Designing a nanobody against a HigA family antidote protein

The target is a HigA family addiction module antidote protein from a Gammaproteobacteria bacterium: MSSITTEGEQMRIHSPSHPGELLGEELEERGIALAQVARDLRVSRPTISGIVNGHKPITAEMAVRIGHYIGNGPDIWLKMQASYDLARASKQMKAELRNLPTADARA

The starting nanobody, numbered sequentially rather than by an antibody scheme, is: QVQLQESGGGLVQAGGSLRLSCVASGRISGILDTVWFRQAPGKERKFVAAIVDDDTLYAESVKGRFTISRDNAKNTVHLQMNSLKPEDTAVYYCHSLDLGTGETYWGKGTQVTVSS

A model of the two together, with the target as the first chain:
Amino acid sequence: MSSITTEGEQMRIHSPSHPGELLGEELEERGIALAQVARDLRVSRPTISGIVNGHKPITAEMAVRIGHYIGNGPDIWLKMQASYDLARASKQMKAELRNLPTADARA
Amino acid sequence: QVQLQESGGGLVQAGGSLRLSCVASGRISGILDTVWFRQAPGKERKFVAAIVDDDTLYAESVKGRFTISRDNAKNTVHLQMNSLKPEDTAVYYCHSLDLGTGETYWGKGTQVTVSS
């Protein structure tokens, strides 16, 4: 099933949330300011702000730092980033892929 | 293509439990990564729980009370919701990514209402 909303009411279903935005929600629920996160993780404030605002990806190194900080390990953060990237790229390239061959298309 | 259908919502008193299901049907090419979101009236949609491969993530507000799980044989993801509170009242949506195609899908939502 694709997105639910009709054009008349125009309820938009957003793209999958950037995993950084989910991190931001978690930090907010714990009451931890981004300035404190930057100090605790020894990263720049723009880096952490970019991640939680959905402008920067969670790299493997950041997944390790965040997983340690939150206490849930790195794997889920990195996997969620990969899922987000895959979904976004698939949407952006859908028309182009129709024009690309597959390896099995050889005569 | 793939269709997602939530079920298991309803009205329950505070302290009670509900079990939501998100059933995927259609042409599923790979493993589905699934996230539950919820949206209360007049509020923005909020993350609840995710299952990605074999790893799970929970929003702090539900940690310890909700459990997400997958039954691959039935292409179903469950959200067990225990110790429900009035603030858990919302429409719950599942969102899935088919890792085989990169396509994403939303369910239509199921209403959960927790009365005090």

All structures and binding outcomes here are computed, not measured.

Should we expect Y58F, in the nanobody's CDR2, to keep, gain or lose binding? It is likely to keep it, and the starting design remains the parent on which edits are made. Tyrosine and phenylalanine both only graze the target's Glu26, so the missing hydroxyl seems to matter little.

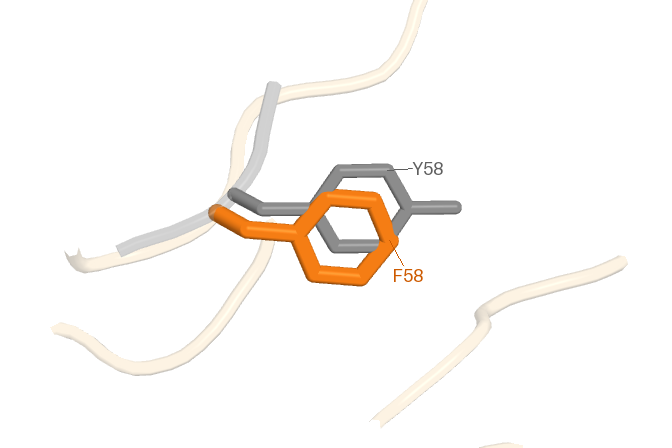
Y58F has no target residue near enough to draw; throughout the close-ups, old side chains are gray, new ones orange and target residues blue. Here and below, any dashes link polar atoms that lie close in one sampled model; the discussion ignores those that don't recur across predictions.

Is the design combining V52Y, Y58D and G102L predicted to be the better binder? Yes, and it becomes the parent. Val52 lay against the target's Ile76 and Lys79, and the larger Tyr52 also reaches Met80 and Ser83 on the same helix. In CDR3, Leu102 rests on the target's Leu86 and Ser90, which glycine scarcely reached. Asp58 stays peripheral, while the pose shifts and the binder's Glu60 loses its packing against target Glu29. Fuller coverage of the helix plausibly explains the gain, though no single edit can take the credit.

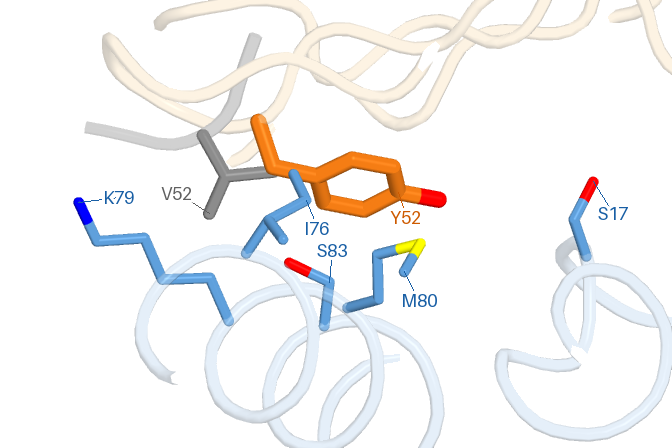
V52Y is shown with target Ile76, Lys79, Met80 and Ser83.

Could Y52I weaken the interaction? Yes, it likely does, so Tyr52 stays. Isoleucine still meets the target's Ile76, Lys79 and Met80, but falls short of Ser83. The pose moves, giving binder Lys63 a salt bridge to target Glu26 while binder Asp55 loses its packing on target Lys79. The long aromatic side chain appears to fit better than a compact, branched one.

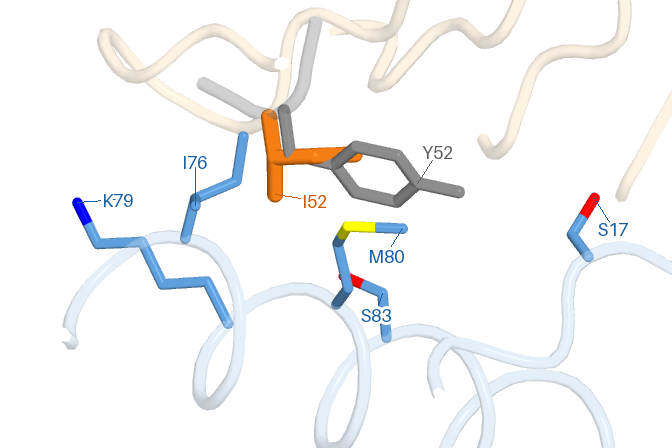
Y52I sits beside target Ile76, Lys79, Met80 and Ser83.

What should we expect of L57I in CDR2: binding kept, gained or lost? A large loss is predicted, and the parent keeps its leucine. Leu57 lies against the target's Trp77 and Met80. Isoleucine retains both and adds target Ile76 in a shifted pose, so the contacts alone do not explain the loss. Perhaps branching nearer the backbone fits this hydrophobic patch poorly.

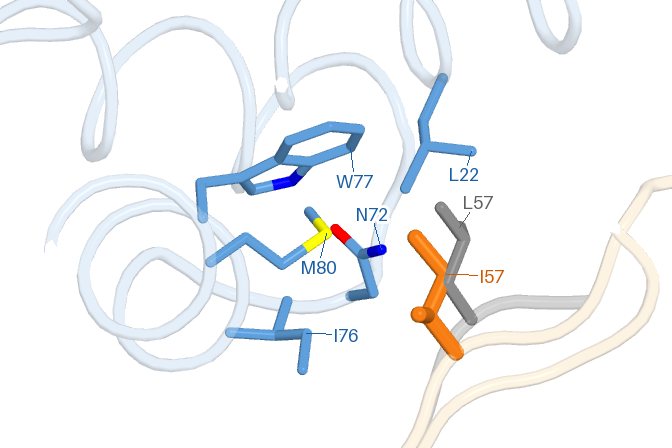
L57I is shown among target Leu22, Ile76, Trp77 and Met80.

Does D58R make a better predicted binder? No, a worse one, and Asp58 stays. Either side chain only brushes the target's Glu26, and the contacts offer no explanation. A positive charge near an acidic residue is no guarantee of a salt bridge.

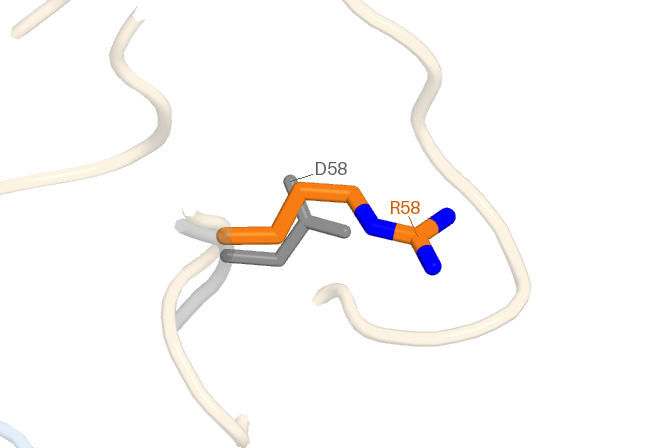
D58R appears with no target residue close enough to draw.

Could T56S, L57A and L97V together weaken binding? Yes, the predicted loss is large, and the edits are dropped. In the parent, Thr56 skims target Asn72 and Ile76, Leu57 meets target Trp77 and Met80, and Leu97 in CDR3 meets target Ser83. The new design has no reliable pose, so its contacts are unknown. All these side chains shrink, which suggests lost packing without telling us which loss matters most.

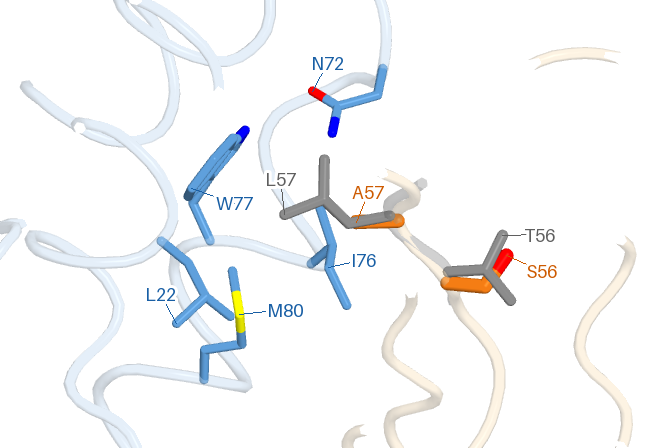
L57A and T56S are laid onto the parent's pose near target Asn72, Ile76, Trp77 and Met80.

With Y52L, D53G and D58Y, is binding expected to hold, rise or fall? It is likely to fall sharply, so the parent stands. Of the tyrosine's target partners, Leu52 keeps only Lys79. Gly53 gives up the aspartate's salt bridge to that lysine, and Tyr58 finds no lasting contact. The pose shifts, and binder Asp33 loses its hydrogen bond to target Ser83. Together, the edits seem to loosen CDR2's hold on the helix.

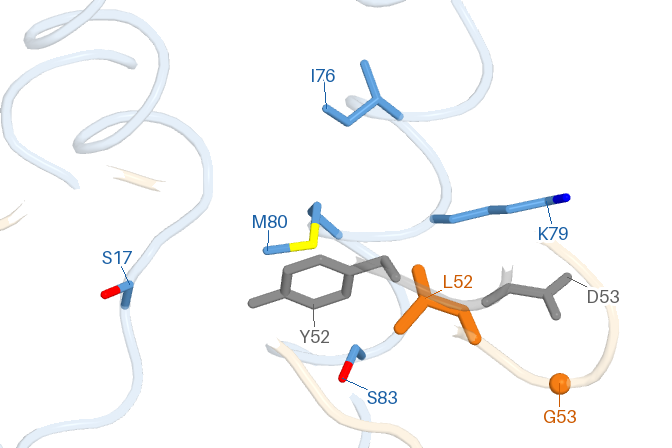
Y52L and D53G are shown with target Ile76, Lys79, Met80 and Ser83.

Is L102M predicted to bind better? No, comparably, and leucine stays. Methionine keeps the target's Leu86 and Ser90 and adds Ala87, while binder Tyr52 loses its packing on target Ile76. Either hydrophobic side chain seems adequate for this stretch of helix.

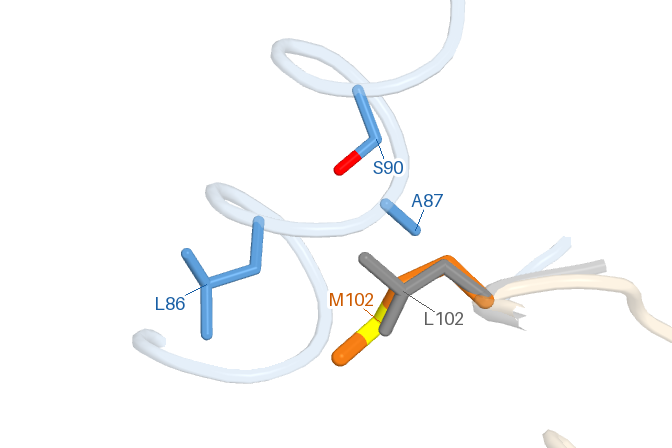
L102M faces target Leu86, Ala87 and Ser90.

Might D53Y, L57I and D58R weaken the interaction? Yes, they are predicted to weaken it greatly, and none is kept. Tyr53 loses the salt bridge to target Lys79, Ile57 trades target Trp77 for Ile76, and Arg58 makes no stable contact in the shifted pose. L57I and D58R were each unfavorable alone, so we cannot tell what D53Y contributes.

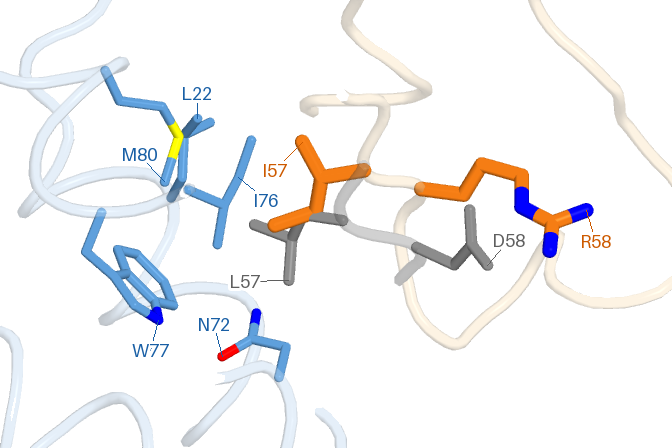
L57I and D58R are shown with target Leu22, Ile76, Trp77 and Met80.

Would you expect A59M in CDR2 to keep, gain or lose binding? It is likely to gain, and this design becomes the parent. Alanine hardly reached the target's Glu26 and Glu29, whereas methionine lies along Leu22, Glu25, Glu26 and Glu29 of that helix. Binder Phe47 also gains packing on target Ser17 and Glu21, and binder Leu57 on target Leu22. Glutamates have nonpolar stems beneath their charged tips, which may be why a long, flexible hydrophobic side chain suits this acidic surface.

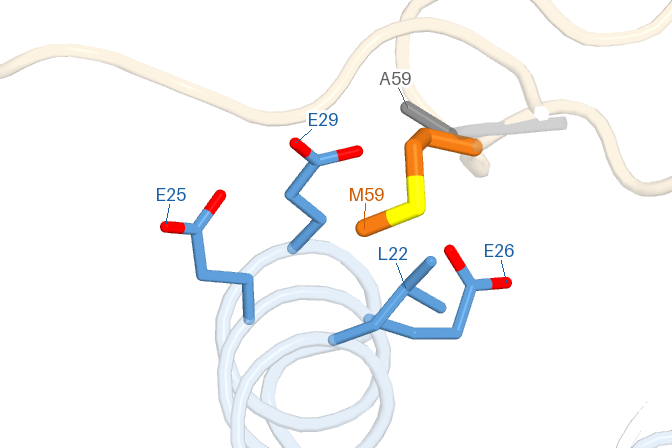
A59M lies beside target Leu22, Glu25, Glu26 and Glu29.

Is the L97M design the better predicted binder? No, it is about level, and Leu97 stays. Methionine keeps target Ser83 but exchanges Pro16 for Ala87. Elsewhere, binder Phe47 loses its packing on target Ser17, and binder Thr104 its hydrogen bond to target His14. The edit appears to move the packing without improving it.

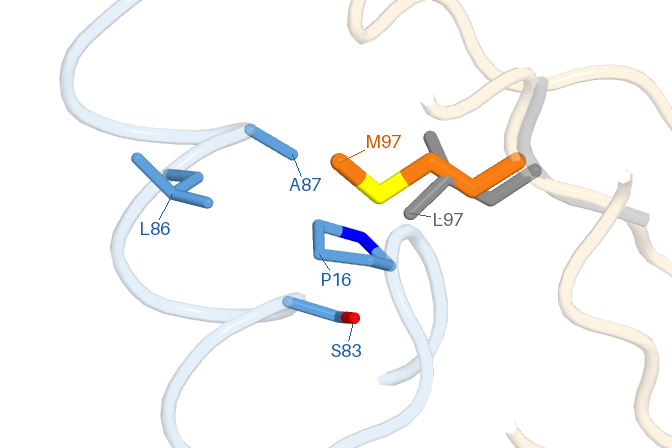
L97M is shown with target Pro16, Ser83, Leu86 and Ala87.

Could D53G by itself weaken binding? That is unlikely: predicted binding stays similar, and the parent is unchanged. Glycine gives up both the packing and the salt bridge with target Lys79. Binder Asp55 also pairs with that lysine and may make Asp53 dispensable. The earlier large loss involving D53G therefore probably needed the accompanying edits, although the parent was different then.

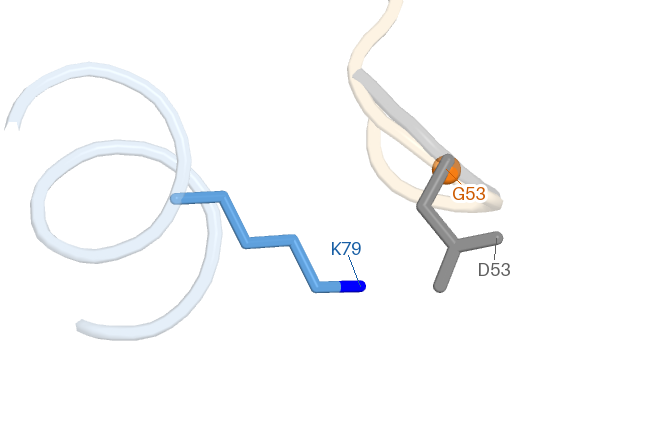
D53G is shown next to target Lys79.

If we combine D53K, L97F and L102S, should binding hold, rise or fall? A steep fall is predicted, and the edits are discarded. No dependable pose emerges, so we can only reason from the parent. Lys53 could repel target Lys79, Phe97 could crowd target Pro16 and Ser83, and Ser102 offers less nonpolar surface to target Leu86. This design cannot separate those possibilities.

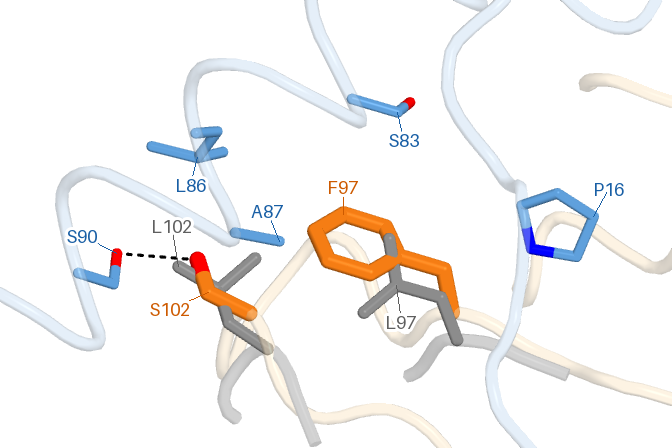
L97F and L102S are shown with target Pro16, Ser83, Leu86 and Ser90.

Is T104L in CDR3 predicted to improve on the parent? No, it is comparable, and threonine stays. Leucine still covers the target's His14, Ser15 and Pro16, but lacks threonine's hydrogen bond to the His14 backbone. Binder Trp106 gains packing on that histidine, which may compensate.

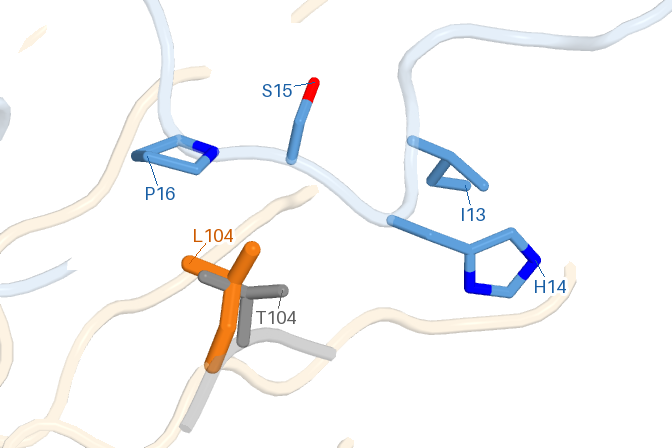
T104L lies along target Ile13, His14, Ser15 and Pro16.

Could D33Y, Y52T and D53R weaken the interaction? Yes, severely by prediction, so the parent remains. The design cannot be placed on the target with confidence. In the parent, Asp33 in CDR1 hydrogen-bonds to target Ser83, Tyr52 spans the adjoining helix surface, and Asp53 pairs with target Lys79. Added bulk at 33, lost reach at 52 and reversed charge at 53 could each contribute.

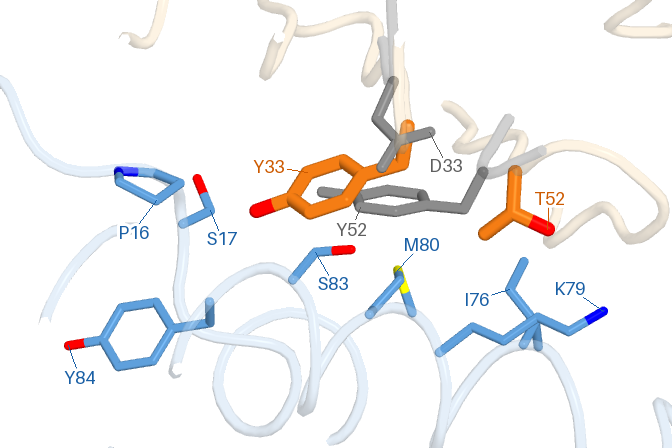
Y52T and D33Y are shown with target Ile76, Lys79, Met80, Ser83 and Tyr84.

Is D33N expected to keep, gain or lose binding? It is likely to keep it, and the parent retains Asp33. Asparagine preserves the hydrogen bond to target Ser83, suggesting that the charge is unnecessary. Nearby contacts rearrange: for example, target Ser17 gains a hydrogen bond with binder His95 and loses its packing with binder Phe47.

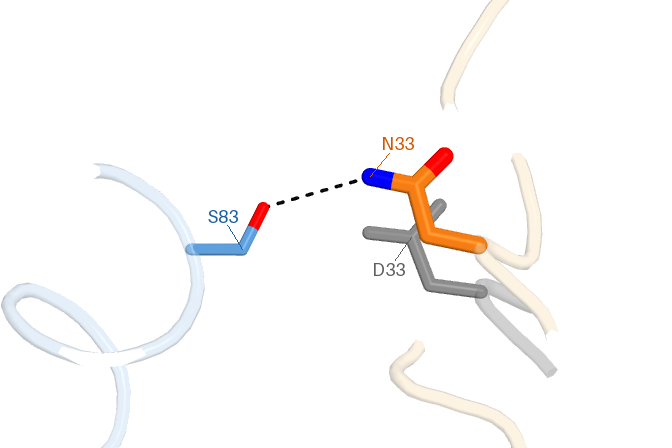
D33N is shown beside target Ser83.

Does T101N in CDR3 give a better predicted binder? No, a similar one, and the edit is not carried forward. Neither residue makes lasting contact with the target, which probably explains the tolerance. Target Ser17 again exchanges packing with binder Phe47 for a hydrogen bond with binder His95.

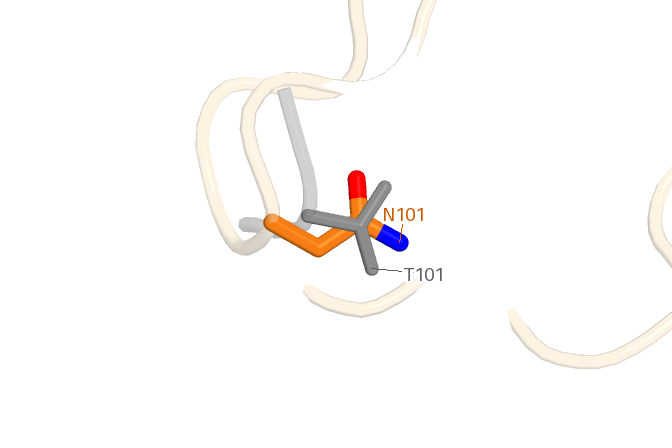
T101N appears with no target residue near enough to draw.

The best design carries V52Y, Y58D, A59M and G102L, and is predicted to bind far better than the start: QVQLQESGGGLVQAGGSLRLSCVASGRISGILDTVWFRQAPGKERKFVAAIYDDDTLDMESVKGRFTISRDNAKNTVHLQMNSLKPEDTAVYYCHSLDLGTLETYWGKGTQVTVSS

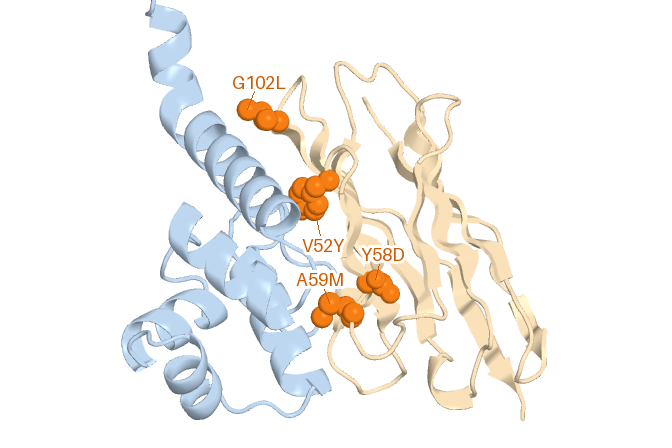
The final complex shows the target in pale blue and the binder in pale orange, with side chains that differ from the start as orange spheres.

So what does this target want from a binder? The predictions favor well-fitted packing along its helical surface from Ile76 to Ser90. On the binder, that means tyrosine at 52, leucine rather than isoleucine at 57, and leucine or methionine at 97 and 102. They also favor methionine at binder position 59, lying against the target helix from Leu22 to Glu29. Binder Phe47, Glu60 and Ser61 help cover that helix, and Trp106 meets the target's N-terminal loop, though no edit tests these residues.

The polar contacts tested look more forgiving. Binder position 33 accepts aspartate or asparagine, and either the Asp53 salt bridge or the Thr104 hydrogen bond can go with little predicted cost. The predictions disfavor isoleucine at 52 or 57, arginine at 58, and combinations that shrink the main packing side chains, including those that also put a positive charge near the target's Lys79.